Reading the interface between a nanobody and ribosomal protein uS8

The surface covered by the nanobody comprised a glutamate-rich helix end, neighbouring loops and strands, and a lysine on another helix. It belonged to small ribosomal subunit protein uS8 from Candidatus Levybacteria. All structures and binding effects here came from computation rather than measurement.

Target sequence: MNYPVGDFLIRIKNAYMAGKKEVVAPSSKNILAISKILEEEGYIKKTKENKEERKIIVELSYSGRIPALSDVKLVSKPSVHEYFGKRKLMRATRAHGISVVTTNKGIMTSKKARSIGVGGELICHIS

Starting nanobody: QVQLQESGGGLVQAGGSLRLSCAASGQTFRLKGMGWFRQAPGKEREFVALINLVNDKTYYADSVQGRFTISRDNAETTVYLQMNSLKPEDTAVYYCAAGFLGNRREAEEMEYWGQGTQVTVSS

Predicted complex (target, then binder):
Amino acid sequence: MNYPVGDFLIRIKNAYMAGKKEVVAPSSKNILAISKILEEEGYIKKTKENKEERKIIVELSYSGRIPALSDVKLVSKPSVHEYFGKRKLMRATRAHGISVVTTNKGIMTSKKARSIGVGGELICHIS
Amino acid sequence: QVQLQESGGGLVQAGGSLRLSCAASGQTFRLKGMGWFRQAPGKEREFVALINLVNDKTYYADSVQGRFTISRDNAETTVYLQMNSLKPEDTAVYYCAAGFLGNRREAEEMEYWGQGTQVTVSS
């Protein structure tokens, strides 16, 4: 597996399905960025970085027994679309959940990419 | 479904304080953000405050920063808005709102709304 961001996201999904309280993963700029997006959107409780060991610790969150993250859908091929149009963004918003894109300014939600006017490639959908 | 019930509104003199409460009931397990919007007559509904129900991070409109504090009950899905140093321009109907994302502060991104509670600040 040569897709560290995808592996990280699947590890989070699997940990939730197993009822775990935390996930330890290798730290990288991209993994930190996507972990912070999950935290800000409410899919995980907290991201802790151990810079000495180059690890991150992701604290998971449940409401009772219900995970804060239900699903991750990795895109099998990166999208080559430059920018999400208003109509596509509205449909994503209505379905709840987020789309995460990689851009020349970093990994961000499609909402943020639209607000700052950058295009990017779709990484995943999270719900 | 989720139902939101506000309480705590009323009439207060400028410089005074009020505390609003919002209790969420029903299937609240998917809620990740709860907060408050307000609407004065003839104006658009505007954001006031939000708390992320997963990590407790808080967000405030510039106009209330430092005067209002949002908080929640750890055991229940209830949020509070402590409003201090109230001004006549804070007069509005205050609406509780809740949604499925923890950092969204636009009205159109909120999934559920309360019926509103009137706050009136007299000079």
């Amino acid at each position: 597996m040569n897709y560290p961001v995808g592996d990280f996201l699947i590890r989070i999904k699997n940990a939730y399905m197993a009822g775990k309280k935390e996930v330890v993963a290798p730290s990288s700029k991209n993994i930190l960025a996507i972990s912070k997006i999950l935290e800000e959107e409410g899919y995980i409780k907290k991201t802790k970085e151990n810079k000495e060991e180059r690890k991150i610790i992701v604290e998971l969150s449940y409401s009772g027994r219900i995970p804060a993250l239900s699903d991750v859908k990795l895109v099998s091929k990166p999208s080559v679309h430059e920018y999400f149009g208003k109509r596509k963004l509205m449909r994503a918003t209505r379905a709840h959940g987020i789309s995460v894109v990689t851009t020349n300014k970093g990994i961000m939600t499609s909402k943020k990419a639209r607000s700052i006017g950058v295009g990017g490639e779709l990484i995943c959908h999270i719900s | 479904q989720v139902q939101l019930q506000e309480s705590g509104g009323g009439l207060v003199q400028a410089g005074g304080s009020l505390r609003l409460s919002c209790a969420a009931s029903g299937q609240t397990f998917r809620l990740k953000g709860m907060g408050w919007f307000r609407q004065a007559p003839g104006k658009e509904r505007e954001f006031v405050a939000l708390i992320n129900l997963v990590n407790d991070k808080t967000y405030y409109a510039d106009s209330v920063q430092g005067r209002f504090t949002i908080s929640r009950d750890n055991a229940e899905t209830t949020v509070y808005l402590q409003m201090n140093s109230l001004k006549p321009e804070d007069t509005a109907v205050y609406y509780c709102a809740a949604g499925f994302l923890g950092n969204r502060r636009e009205a159109e991104e909120m999934e559920y709304w309360g019926q509103g509670t009137q706050v009136t600040v007299s000079s």

Numbering ran sequentially along each chain, not by an antibody scheme. Each trial modified the parent sequence, meaning the best design so far, in its binding loops, CDR1 to CDR3.

Trial 1 changed arginine 30 to serine in CDR1 and glutamate 109 to aspartate in CDR3. Arg30 had hydrogen-bonded to target His96, while Glu109 had packed and formed a salt bridge with target Lys111. Predicted affinity rose, and this variant became the parent sequence. Ser30 made no steady contact, and the shorter Asp109 kept the bridge. Neither replacement could be credited alone.

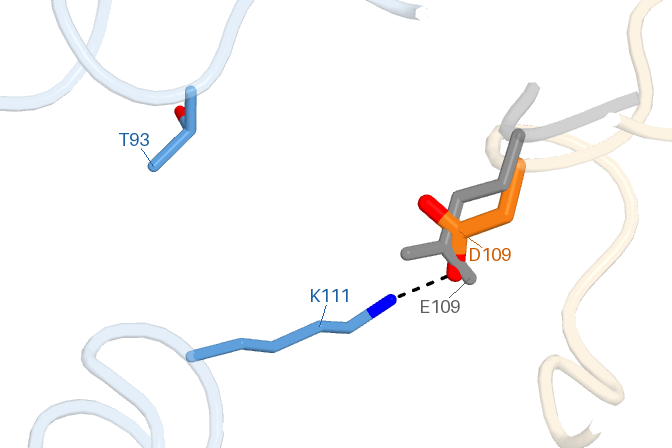
Glutamate 109 to aspartate near target Thr93 and Lys111, with the old side chain gray, the new one orange and target residues blue. Throughout, dashed lines are the polar contacts of just the one model drawn; some don't hold up in repeat predictions, and the text doesn't count them.

Trial 2 changed asparagine 55 to lysine in CDR2, where Asn55 had hydrogen-bonded to the backbone of target Glu39. Modelled affinity was severely compromised. No reliable binding pose emerged, perhaps because lysine was too long to reproduce that close bond.

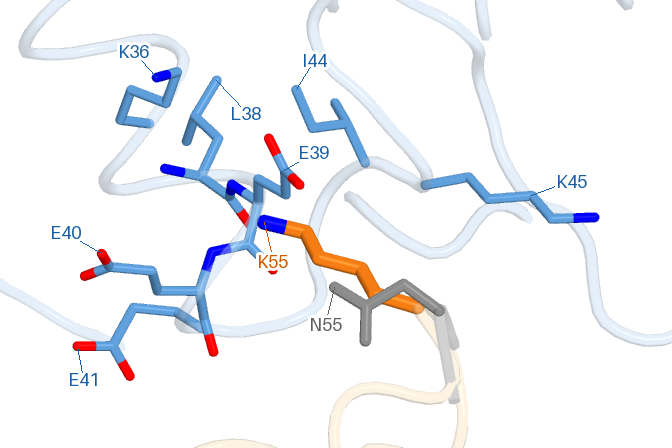
Asparagine 55 to lysine, overlaid on the parent pose near target Glu39, Glu40 and Lys45.

Trial 3 changed phenylalanine 29 to isoleucine in CDR1 and asparagine 103 to tyrosine in CDR3. Phe29 had rested on target Ile66; Asn103 had packed against target Glu40 and Glu41, bonding backbone to backbone with Glu40. The pair left predicted binding about as it was and was not kept. Ile29 touched target Ser63 and Ile66, while Tyr103 retained only the Glu40 packing, so gains and losses may have cancelled.

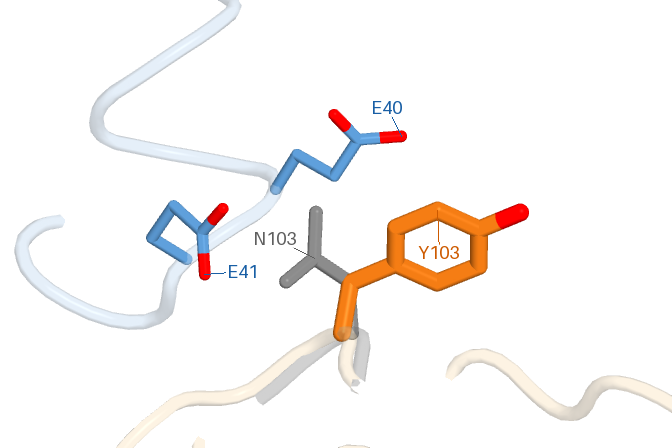
Asparagine 103 to tyrosine beside target Glu40 and Glu41.

Trial 4 changed glutamate 108 to tryptophan in CDR3, where Glu108 had only grazed target Lys111. Computed affinity fell sharply, and the model could not place the binder reliably. So faint a contact did not explain this, though lost negative charge or added bulk might have mattered.

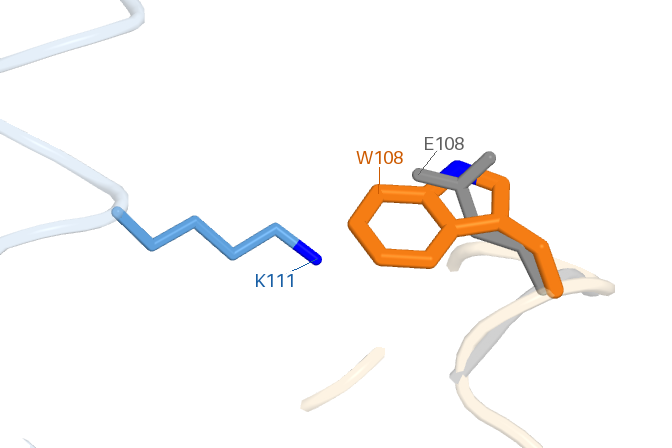
Glutamate 108 to tryptophan, overlaid on the parent pose near target Lys111.

Trial 5 changed phenylalanine 100 to tyrosine in CDR3, whose ring had lain against target His96. Predicted affinity was essentially unaltered, and the parent sequence stayed. Tyr100 made the same contact, suggesting that its hydroxyl added little.

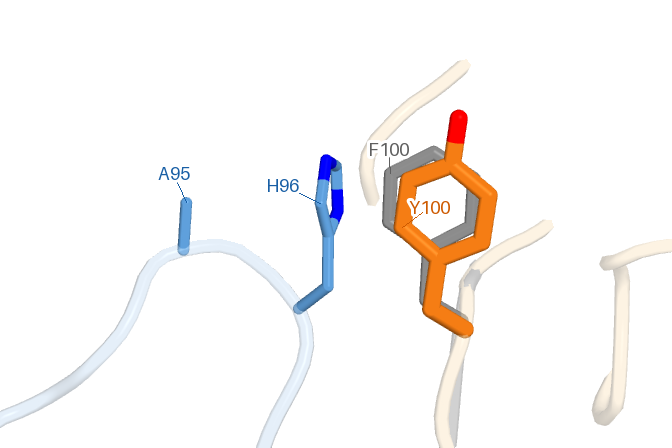
Phenylalanine 100 to tyrosine beside target Ala95 and His96.

Trial 6 changed lysine 32 to glutamate in CDR1. Lys32 had packed against target Gly42, Tyr43 and Ala68 and hydrogen-bonded to the Ala68 backbone. The replacement greatly reduced expected binding, leaving no trustworthy pose. Glutamate cannot donate a hydrogen bond to a backbone carbonyl, and nearby target glutamates probably repelled it.

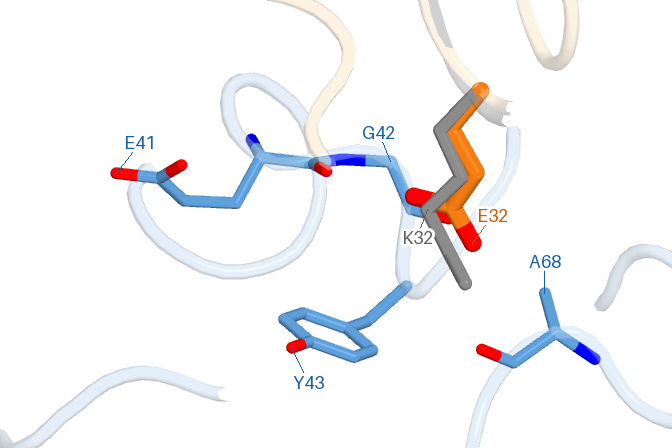
Lysine 32 to glutamate, overlaid on the parent pose near target Gly42, Tyr43 and Ala68.

Trial 7 changed asparagine 103 to isoleucine, at the position lying against target Glu40 and Glu41. Predicted affinity fell relative to the parent sequence. Ile103 preserved the old contacts, and binder Leu101 gained one with target Gly97, so contacts did not explain the loss. Branching next to the backbone may have strained the loop.

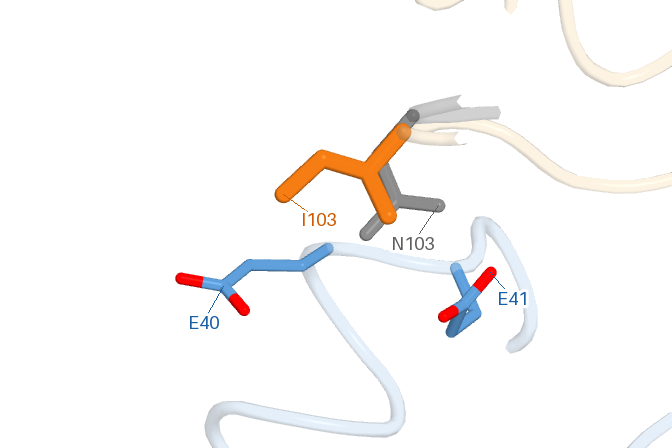
Asparagine 103 to isoleucine beside target Glu40 and Glu41.

Trial 8 changed glycine 102 to lysine in CDR3. The Gly102 backbone had hydrogen-bonded to that of target Glu41. Computed affinity was badly compromised, and the binder's placement became uncertain. Such close approach between backbones probably left no room for a long side chain.

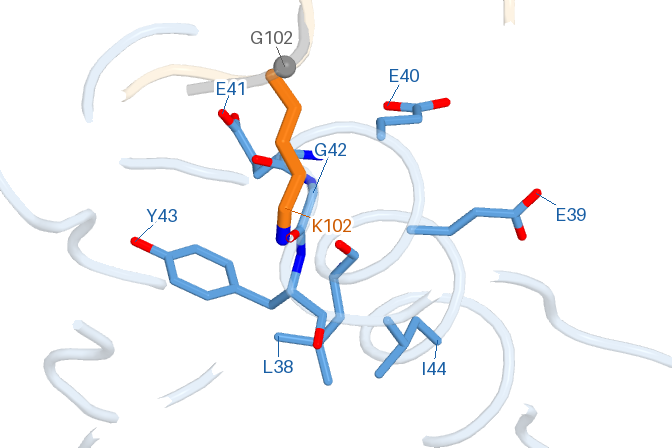
Glycine 102 to lysine, overlaid on the parent pose near target Leu38 through Ile44.

Trial 9 changed asparagine 52 to lysine in CDR2, where Asn52 had hydrogen-bonded to the backbone of target Glu40. This greatly reduced predicted binding, and no dependable pose remained. Positive charge near an acidic patch apparently could not substitute for a short, well-placed amide.

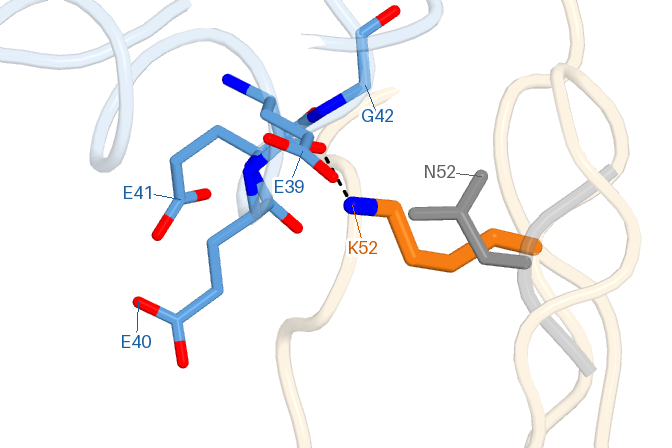
Asparagine 52 to lysine near target Glu39 through Gly42.

Trial 10 changed glycine 102 to histidine and arginine 104 to aspartate in CDR3. Gly102 had bonded to the backbone of target Glu41; Arg104 had formed a salt bridge with that residue and leaned on target Lys111 despite their like charges. Modelled affinity fell steeply, with no settled pose. Crowding by histidine, repulsion of aspartate or both could have been responsible.

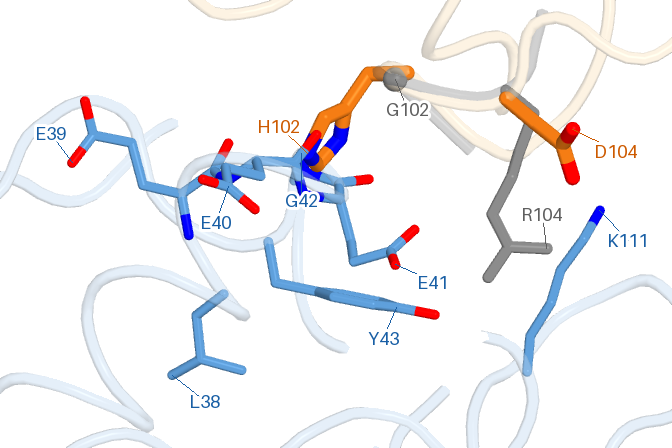
Glycine 102 to histidine and arginine 104 to aspartate, overlaid on the parent pose near target Glu40, Glu41 and Lys111.

Trial 11 changed tyrosine 59 to phenylalanine in CDR2, where Tyr59 had merely brushed target Glu40. Predicted affinity was severely compromised, and the complex could not be modelled confidently. Only a hydroxyl had been removed, suggesting a polar role that the slight contact understated.

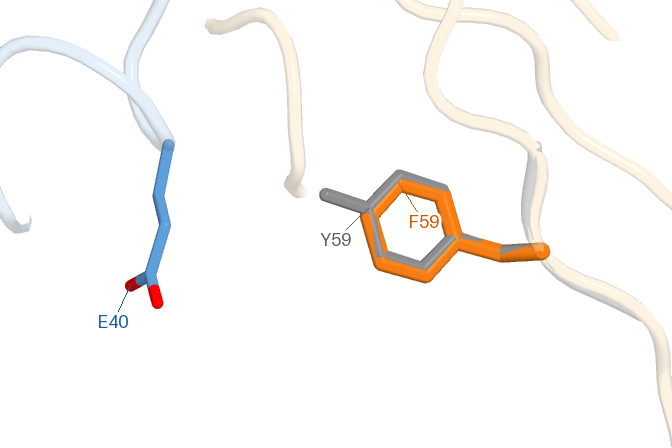
Tyrosine 59 to phenylalanine, overlaid on the parent pose near target Glu40.

Trial 12 changed arginine 104 to alanine, at the position touching target Glu41 and Lys111. The replacement sharply reduced computed binding and gave no reliable pose. Arginine's salt bridge and packing had probably outweighed its repulsion from the lysine.

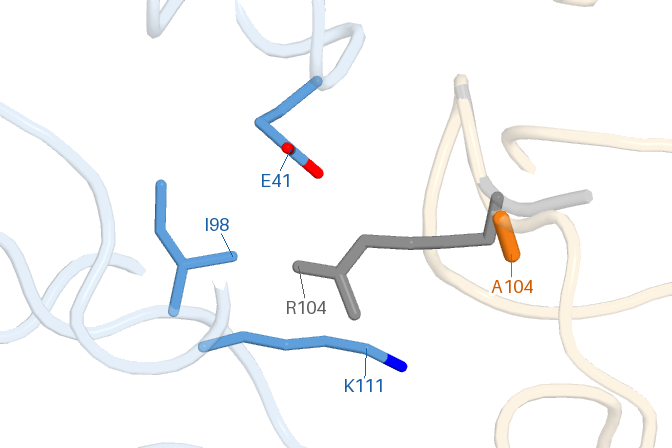
Arginine 104 to alanine near target Glu41, Ile98 and Lys111.

Trial 13 changed asparagine 103 to serine, again beside target Glu40 and Glu41. Predicted affinity rose, making this the parent sequence. Ser103 packed against Glu40 and traded the backbone bond there for hydrogen bonds to Glu41. Binder Leu101 gained packing and Gly102 a further bond with Glu41, so the small polar side chain seemingly let the loop fit more closely.

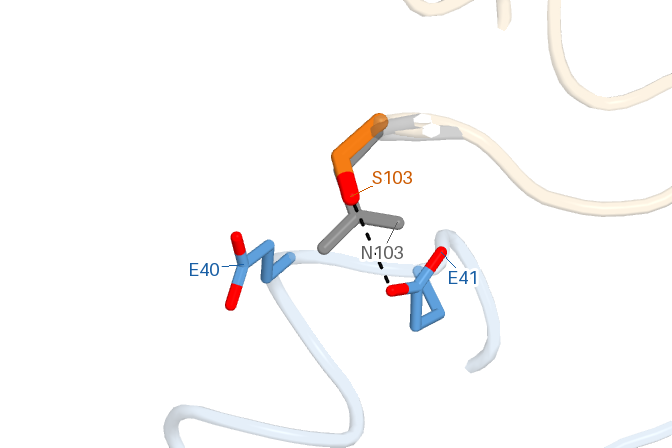
Asparagine 103 to serine beside target Glu40 and Glu41.

Trial 14 changed lysine 32 to serine, where the lysine had reached target Gly42, Tyr43 and Ala68. Expected affinity was heavily compromised, without a credible pose. Since serine added no negative charge, losing lysine's own reach and charge was probably enough to do the damage.

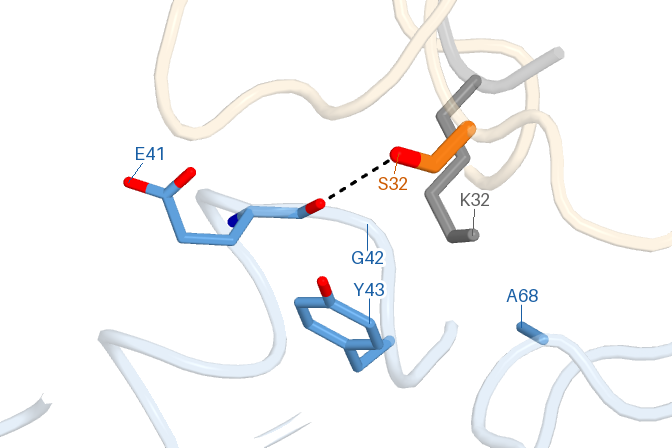
Lysine 32 to serine near target Gly42, Tyr43 and Ala68.

Trial 15 changed arginine 104 to proline and glutamate 106 to aspartate in CDR3. Arg104 had bridged to target Glu41 and rested on target Lys111, which Glu106 scarcely reached. The pair reduced predicted binding. Pro104 made no lasting contact, but Asp106 formed a salt bridge with Lys111, and binder Arg105 took over the one with Glu41. These may have softened the loss compared with alanine at 104.

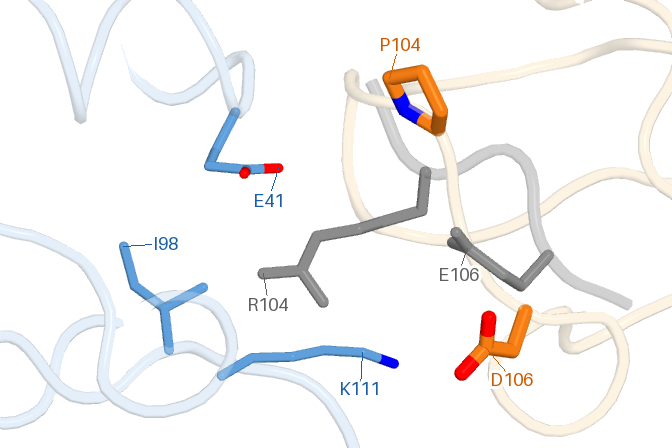
Arginine 104 to proline and glutamate 106 to aspartate near target Glu41, Ile98 and Lys111.

Trial 16 changed serine 103 to glycine. Ser103 had packed against target Glu40 and hydrogen-bonded to target Glu41. Computed affinity rose, and the replacement was kept. Gly103 restored the backbone bond with Glu40, while binder Leu101 and Gly102 lost their added Glu41 contacts. Binder Lys57 gained a salt bridge and Tyr59 a hydrogen bond to Glu40, and binder Asp109 packed against target Lys111. Glycine's flexibility plausibly allowed this rearrangement.

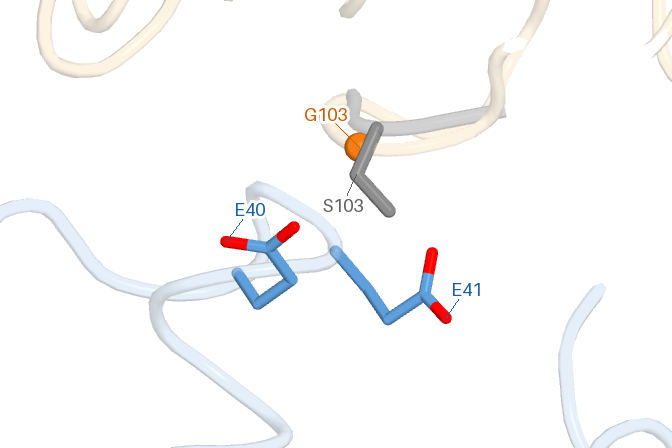
Serine 103 to glycine beside target Glu40 and Glu41.

The best design overall carried Ser30, Gly103 and Asp109. It was predicted to bind far better than the starting nanobody, with a confidently modelled interface.

Final sequence: QVQLQESGGGLVQAGGSLRLSCAASGQTFSLKGMGWFRQAPGKEREFVALINLVNDKTYYADSVQGRFTISRDNAETTVYLQMNSLKPEDTAVYYCAAGFLGGRREAEDMEYWGQGTQVTVSS

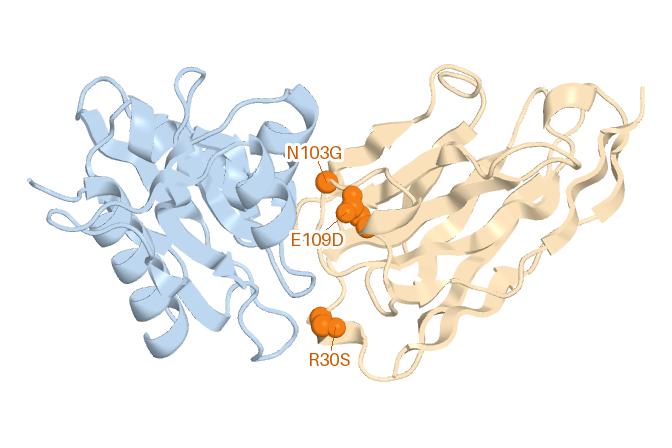
The final complex, with the target pale blue, the binder pale orange and side chains differing from the start as orange spheres.

The predictions favored a binder that gripped target Glu39 to Glu41 by both backbone and side chains. On the binder, the short amides Asn52 and Asn55 and the glycines at 102 and 103 bonded to that backbone, while Lys57, the Tyr59 hydroxyl and Arg104 engaged the acidic groups. Binder Lys32 reached target Ala68, and the acidic binder residues 108 and 109 paired with target Lys111. Binder Phe29, Val54 and Leu101 supplied nonpolar packing.

The predictions disfavored lysine at binder positions 52 and 55, bulk at 102, isoleucine at 103 and tryptophan at 108, as well as giving up Lys32, Arg104 or the hydroxyl of Tyr59.